Interviewer: How does a small protein hold on to a site where a hydrophobic patch lies among lysines, arginines and glycine-rich loops? The target is the type I-MYXAN CRISPR-associated protein Cas6/Cmx6 from Gammaproteobacteria, and the design is an 86-residue minibinder.

The target sequence is: MLWLEEPEESGSQSKNSSQMLDYAYRIRCHSLPVEHAYLLAEAITTILPWVSDEPSVGIHSIHVADSGNGWIRPTGKSDNKLLHLSRRTRLVLRLSRALLSNVQRLEGTTLVIGGNTLVVEKGQEKPLLPSSTLFARYIVAEEHDEETRFINYLVDQFQNLGINPRKILCGRTHIIPTPNALIHTRSALIAELTPEESLQLQQNGIGPNRQLGCGLFIPHKGIAPVSKA

The starting binder is: MSEEDKELKISFIFFEAIDYIEEFFATDDPKEKEELLENVVELLEFYDVDNYSIRLVDGILYLTVGNYELIYGLPDKGFVIKKLDR

Predicted structure:
Amino acid sequence: MLWLEEPEESGSQSKNSSQMLDYAYRIRCHSLPVEHAYLLAEAITTILPWVSDEPSVGIHSIHVADSGNGWIRPTGKSDNKLLHLSRRTRLVLRLSRALLSNVQRLEGTTLVIGGNTLVVEKGQEKPLLPSSTLFARYIVAEEHDEETRFINYLVDQFQNLGINPRKILCGRTHIIPTPNALIHTRSALIAELTPEESLQLQQNGIGPNRQLGCGLFIPHKGIAPVSKA
Amino acid sequence: MSEEDKELKISFIFFEAIDYIEEFFATDDPKEKEELLENVVELLEFYDVDNYSIRLVDGILYLTVGNYELIYGLPDKGFVIKKLDR
């Protein structure tokens, strides 16, 4: 006889302690290399070695092009490419709530990223919001780099998560350099998600390399005036 | 395609283009600048966009796709996306 699941909240266990969230640190940093995913992950794991054993911990890539106040126009010089960061830029980690005290130990430390210093200041919890439209900047696409294979891969991954994908936009490739490999990725936008599907996708991500900023879905705001309306 | 679907597609295109535009402003090498603008054009072609323009005026980049415009390099903002009234 197949037992029905327990009548109480068997699918609704205590979400407070195992729930994924974003932890956003204030930072002091003048510039970073444009390609910094590997170096950032290396700097963080040097201070927090336990992160290497937690592949579900995500390290969002740092980008200066998000809409916001206090933006510094990027300028490059002759020998390499550097992003010039604004005061509004944050370092963001995605992790289970159970790991919060462990990542708070990063506060007050200094990361060295390609010869650039990044001072990590106080962090703040940011809950994952159930946006109906999500964007991932990098999804690892090694064996499914071709567009059709990539879409089929995404559909399979969504079905494994119980997500019924209604609209998928497949993006172009980006290569993340590491000392050992060039990691081929594609971006994607997923729309018309239910709130449950949205949280499921953000919590689990897609594919490997969460610590290089891969498979991390964030809300997509669409076309709205930033502060000019 | 619905108007909402067109808007969603264009917003996604703009957010992908921003990465190339960031690098365009980060380099002083004219060859790299040309390649990065070519990458924006290739992005537009990937999405079958045929109604677009790219303009650089006084250090500000304007990417127009249909009735929408991305403006990059404004003081204090980085970028703005607006719907054109036409």

Designer: It has to cover nonpolar surface while giving nearby polar groups suitable partners. None of these binders has been made or assayed, so every structure and binding effect is a prediction.

Initially, the binder's first helix supplies most contacts. Its Phe12 lies against target Phe135, Leu169, Gly171, Ala188 and Leu189, and its Leu8 also meets Leu189. Binder Ser11 and Glu16 hydrogen-bond to target His220 and Ser187, respectively, while binder Asp5, Asp19 and Glu42 form salt bridges with target Lys167, Arg137 and Arg172.

Interviewer: Each candidate is compared with the incumbent, the best design so far. What happens with valine in place of binder Leu43, a second-helix residue that only grazes target Arg172?

Designer: Predicted affinity is about the same, so the starting design stays. The pose shifts, and binder Val43 and Tyr47 both rest against Arg172. The added contact may be offset by valine's poorer fit to a helix.

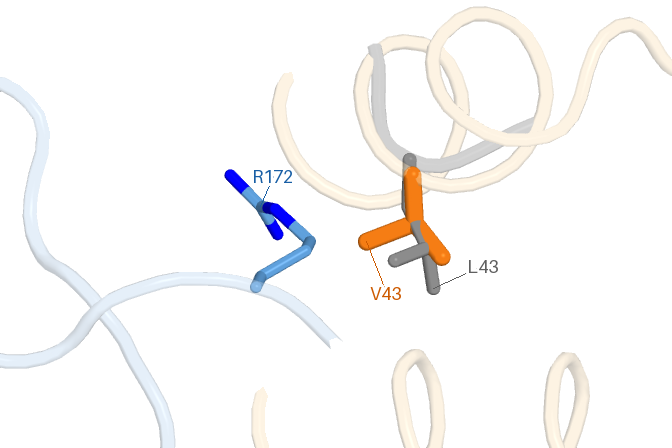
Valine (orange) in place of binder Leu43 (gray), with target Arg172 in blue and the old binder laid onto the new pose. Each close-up shows one of several predicted models, with close polar atoms joined by dashes; the text follows the consensus of the predictions, so the two can differ.

Interviewer: What about lysine in place of binder Glu7, together with aspartate in place of Lys77? Glu7, in the first helix, lies against target Ile223, while Lys77, in the fourth strand, has no steady partner.

Designer: The pair is predicted to be harmless but no help, and neither is kept. In a shifted pose, Lys7 still meets Ile223 and adds a hydrogen bond to its backbone, while Asp77 finds no lasting contact. The charge reversals could each be unimportant, or they could cancel.

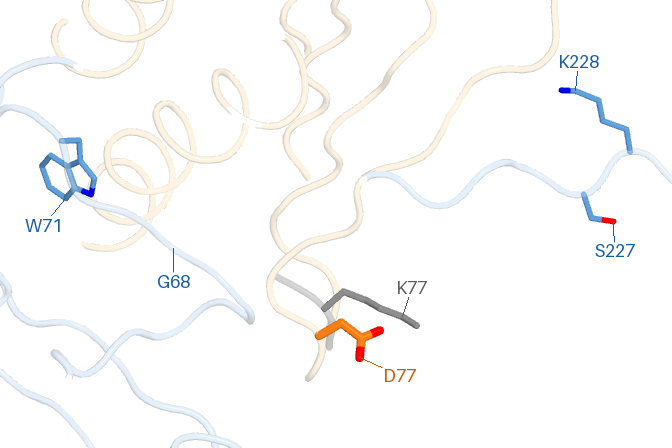
Aspartate in place of binder Lys77, with target Gly68, Trp71, Ser227 and Lys228.

Interviewer: And tryptophan in place of binder Glu23, with isoleucine in place of Phe79? From the first helix and fourth strand, the old residues just brush target Val34 and Val226, respectively.

Designer: This candidate ranks about level with the incumbent and is set aside. The pose moves, Trp23 settles against target Val34 and Leu83, and Ile79 skims target Ala65. Any benefit from the larger ring may be spent elsewhere, but the two effects cannot be separated.

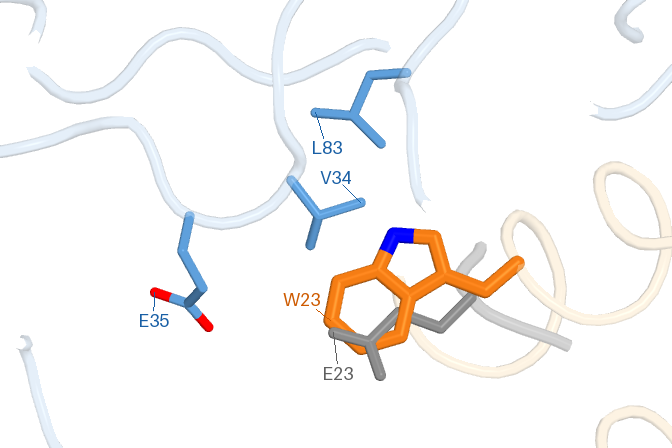
Tryptophan in place of binder Glu23, with target Val34, Glu35 and Leu83.

Interviewer: Binder Phe25, in the first helix, has no steady target contact. What does tyrosine in its place do?

Designer: Predicted affinity increases, making this the incumbent. Tyr25 lies against target Trp71 and Arg73. As the pose shifts, binder Phe12 gains contact with target Cys170, binder Ala26 with target Lys81, and binder Asp28 with target Lys77. The hydroxyl probably suits a partly exposed, polar edge, though the benefit may also come from reseating the helix.

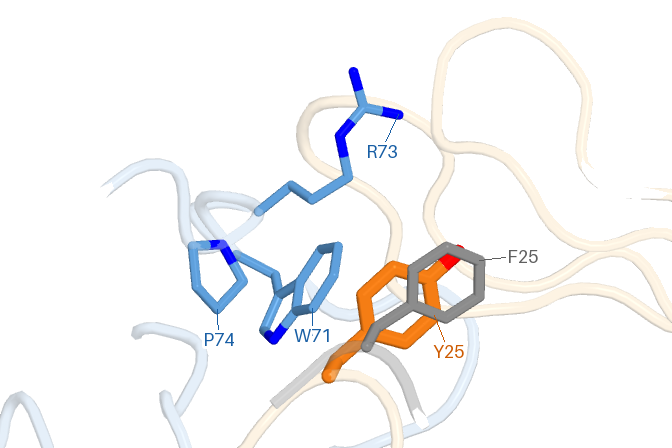
Tyrosine in place of binder Phe25, with target Trp71, Arg73 and Pro74.

Interviewer: In the same helix, Phe15 rests on target His220. How does asparagine fare in its place?

Designer: It ranks worse, so phenylalanine stays. Asn15 still reaches His220, but the pose changes and binder Glu22 loses its contact with target His63, hydrogen bond included. A small amide probably supports this arrangement less well than a broad aromatic ring.

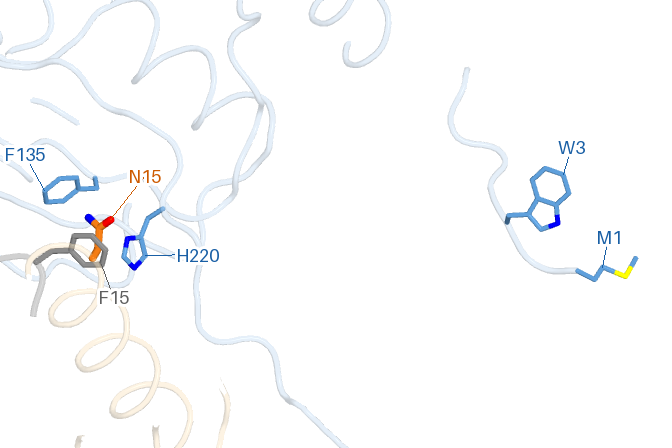
Asparagine in place of binder Phe15, with target Met1, Trp3, Phe135 and His220.

Interviewer: What about tyrosine in place of Asp76, a binder loop residue in light contact with target Asn69, Gly70 and Trp71?

Designer: The predicted effect is negative, and aspartate is retained. Tyr76 only grazes target Ile72. Hydrogen bonds disappear between binder Asp28 and the backbone of target Ser78, and between the backbone of binder Gly73 and target Arg73. The bulky ring may disturb the way the loops meet.

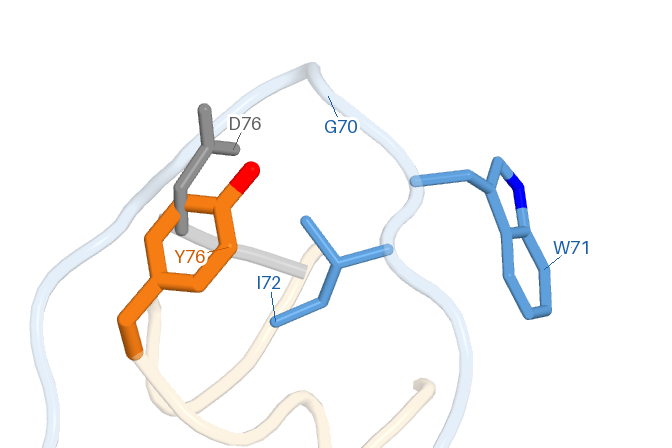
Tyrosine in place of binder Asp76, with target Gly70, Trp71 and Ile72.

Interviewer: And lysine in place of binder Phe12? That first-helix ring now contacts target Phe135, Leu169 through Gly171, and Ser187 through Leu189.

Designer: It is predicted to impair binding severely and is dropped. No reliable pose emerges, so there are no new contacts to describe. The likely cause is the loss of a well-seated ring, compounded by the cost of burying a charge on a largely nonpolar patch.

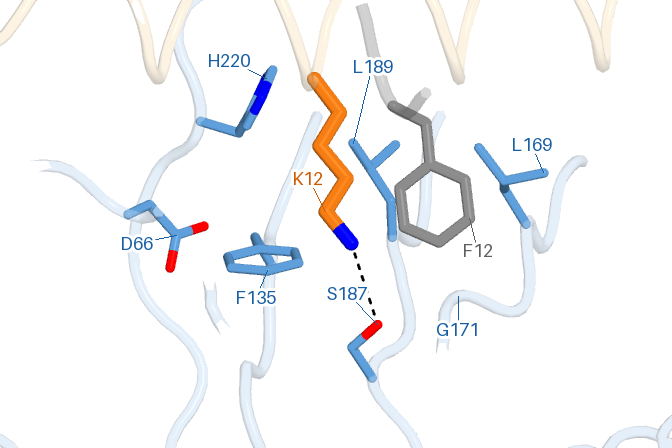
Lysine in place of binder Phe12, with target residues including Phe135, Leu169, Gly171 and Leu189.

Interviewer: Binder Val40, in the second helix, makes no lasting contact with the target. What follows from isoleucine in its place?

Designer: The candidate ranks better and becomes the incumbent. Ile40 has no steady target partner either, but binder Glu32 gains a salt bridge with target Lys81. The extra carbon may adjust the binder's internal packing, which would make the effect indirect.

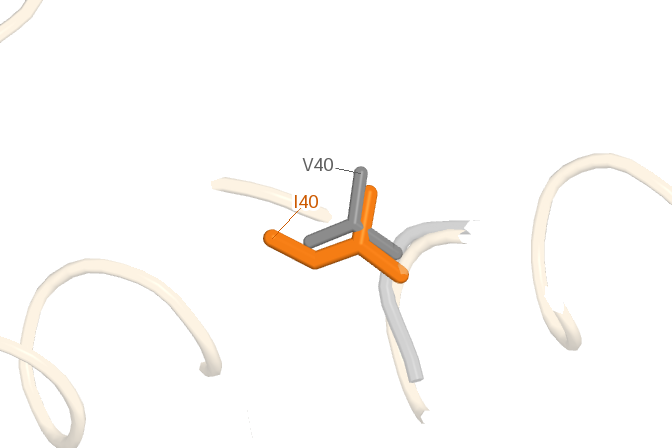
Isoleucine in place of binder Val40, with no target residue close enough to be drawn.

Interviewer: How about alanine in place of binder Ile18, in the first helix and likewise without a steady target contact?

Designer: Predicted binding is essentially unchanged, and isoleucine stays. Ala18 brushes target Ala65. Binder Tyr25 trades target Arg73 for Pro74, and the backbone of binder Gly59 loses its hydrogen bond to that arginine. A large side chain seems dispensable here.

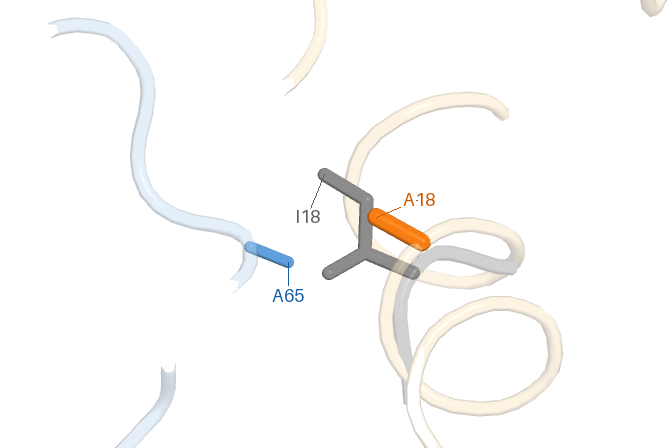
Alanine in place of binder Ile18, with target Ala65.

Interviewer: Phe14, in that helix, also lacks a regular partner on the target. What does leucine in its place bring?

Designer: It is predicted to improve binding, and it joins Tyr25 and Ile40 in the incumbent. Leu14 makes only glancing contact with target Ile223, too little to explain the result. Leucine may simply fit the binder's own fold better.

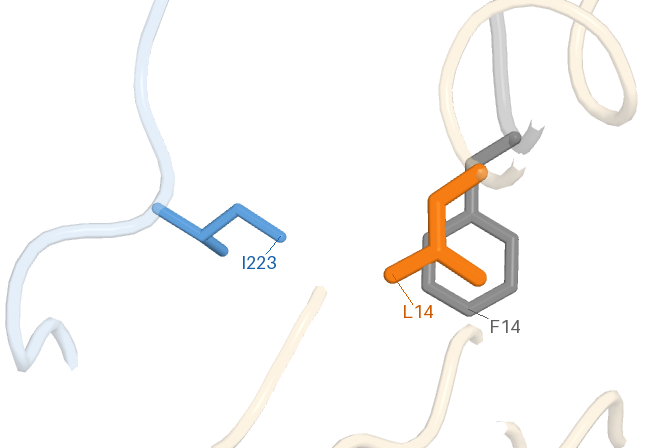
Leucine in place of binder Phe14, with target Ile223.

Interviewer: What about aspartate in place of binder Ala26, with lysine in place of Asp76? Ala26, at the end of the first helix, shares a backbone hydrogen bond with target Lys81, and Asp76 skims the target loop from Gly68 to Trp71.

Designer: Predicted affinity decreases sharply, and neither substitution is kept. There is no dependable pose to inspect. Aspartate may fit badly where the backbones approach closely, or lysine may upset the meeting of the loops, but neither can be blamed individually.

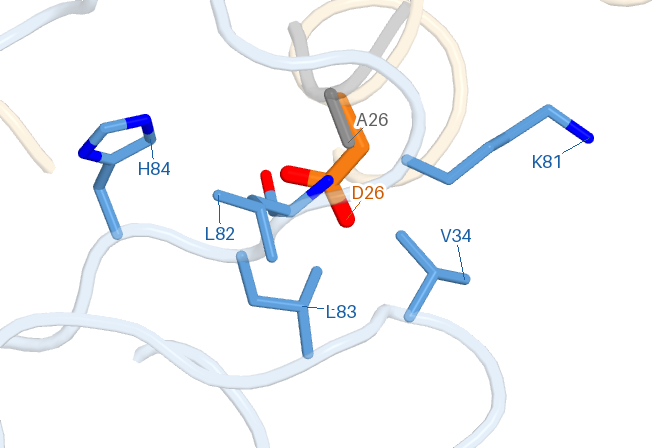
Aspartate in place of binder Ala26, laid onto the earlier design's pose, with target Val34 and Lys81 through His84.

Interviewer: Binder Asp28, in the loop after that helix, touches target Lys77 and hydrogen-bonds to both the side chain and backbone of target Ser78. How does lysine do in its place?

Designer: It ranks far worse, so the incumbent stands. Lys28 hardly reaches target Ser78 and Asn80. Binder Asp19 and Glu22 also lose their packing against target Arg137 and Leu83, respectively, although some contacts form elsewhere. In this setting, lysine apparently gives up the loop's hydrogen bonds without replacing them.

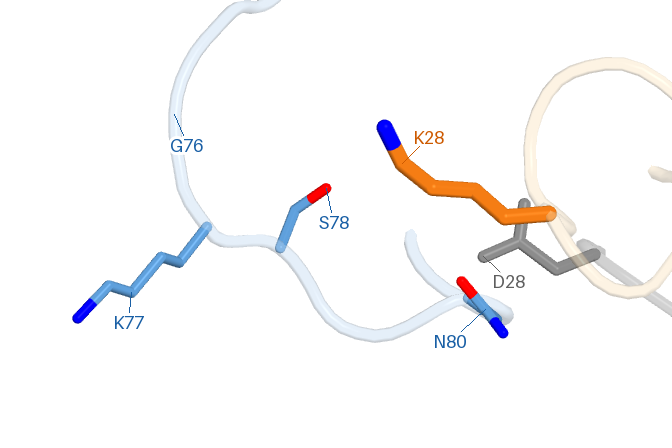
Lysine in place of binder Asp28, with target Gly76, Lys77, Ser78 and Asn80.

Interviewer: And tyrosine in place of binder Glu7, which in the incumbent only brushes target Ile223?

Designer: That is predicted to be very harmful and is not adopted. Tyr7 lies against Ile223 and hydrogen-bonds to its backbone, yet target Arg172 loses its packing with binder Asp19 and its salt bridge with binder Glu23. The local gain may come at a cost farther along the helix.

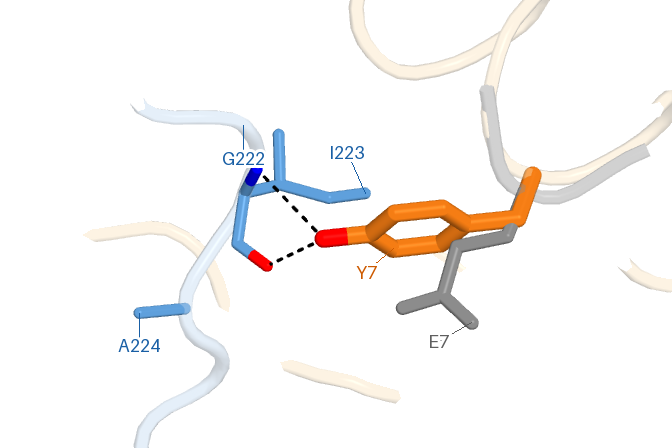
Tyrosine in place of binder Glu7, with target Gly222, Ile223 and Ala224.

Interviewer: What does alanine in place of the same Glu7 do, at that light contact with Ile223?

Designer: The predicted effect is strongly negative, so glutamate remains. Ala7 still grazes Ile223, and the same Arg172 contacts disappear. With both large and small neutral residues faring poorly, a long, charged side chain may matter here. It need not be acidic, since lysine is tolerated in the earlier paired candidate, though on a different incumbent. The local contacts do not settle it.

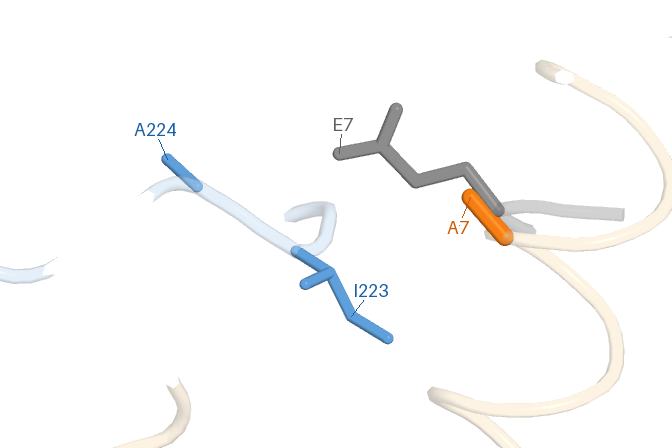
Alanine in place of binder Glu7, with target Ile223 and Ala224.

Interviewer: Binder Glu32, in the second helix, forms that salt bridge with target Lys81. What happens with glycine in its place?

Designer: Predicted affinity decreases greatly, and Glu32 stays. Gly32 has no steady target contact. Binder Glu23 picks up a bridge to Lys81, but binder Glu16 loses its hydrogen bond to the backbone of target Arg172. Both the missing charge and glycine's tendency to loosen helices could contribute.

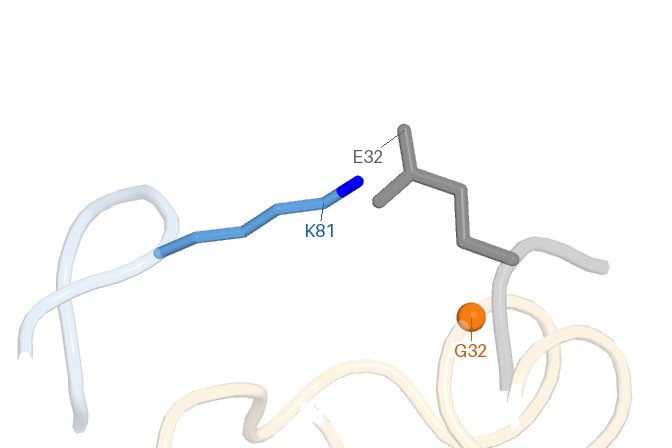
Glycine in place of binder Glu32, with target Lys81.

Interviewer: What about alanine in place of binder Ile13, together with lysine in place of Asp28? Ile13, in the first helix, has no steady target partner, while Asp28 engages target Lys77 and Ser78.

Designer: The predicted effect is positive, and both are carried forward. Ala13 makes no lasting target contact, but Lys28 now hydrogen-bonds to the backbones of target Gly76 and Ser78. It also lies against target Asn80 and bonds to it through its own backbone. Elsewhere, binder Leu8 gains contact with target Leu169, and binder Asp19 gains a salt bridge with target Arg172.

Because Lys28 alone ranks far worse on the same incumbent, Ala13 makes the difference when lysine is present, perhaps by letting the helix settle differently. Whether Ala13 would help by itself is unknown.

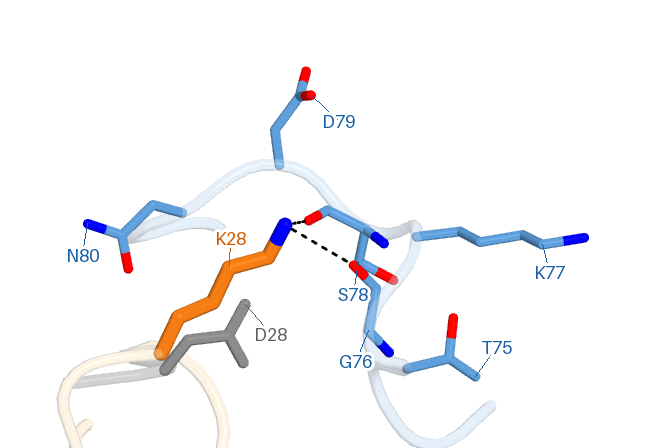
Lysine in place of binder Asp28, with the target residues from Thr75 through Asn80.

Interviewer: Which design ranks best overall?

Designer: That one, which carries Ala13, Leu14, Tyr25, Lys28 and Ile40. It ranks far better than the start, and its interface is predicted with confidence.

Its sequence is: MSEEDKELKISFALFEAIDYIEEFYATKDPKEKEELLENIVELLEFYDVDNYSIRLVDGILYLTVGNYELIYGLPDKGFVIKKLDR

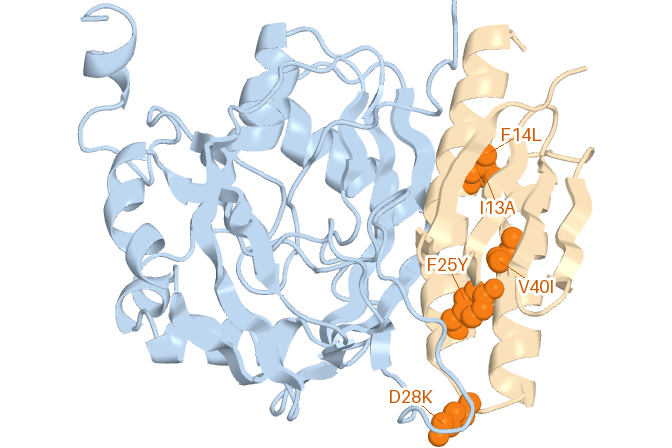
The whole final complex, with the target pale blue, the binder pale orange and the side chains that differ from the start as orange spheres.

Interviewer: So what does this target want from a binder?

Designer: The predictions favor a helix with a nonpolar center: binder Phe12 on the patch around target Phe135, Leu169 and Leu189, binder Leu8 beside it, and an aromatic ring at binder position 15 against target His220. Farther along, they prefer tyrosine at binder position 25, near target Arg73 and Pro74.

Around that center, the best model pairs acids with bases: binder Asp5 with target Lys167, binder Asp19 with target Arg137 and Arg172, binder Glu23 with that same Arg172, and binder Glu32 with target Lys81. Binder Ser11, Glu16 and Glu22 add hydrogen bonds, while binder Asp76, Lys77 and Phe79 bond backbone to backbone with the target loop from Ser67 to Trp71.

The predictions disfavor lysine at binder position 12, a small amide at 15, tyrosine or alanine at 7, glycine at 32, tyrosine at 76, and Asp26 combined with Lys76. They favor Leu14 and Ile40 despite little or no target contact, and Lys28 only alongside Ala13, which suggests that the binder's own packing helps decide how well its surface fits.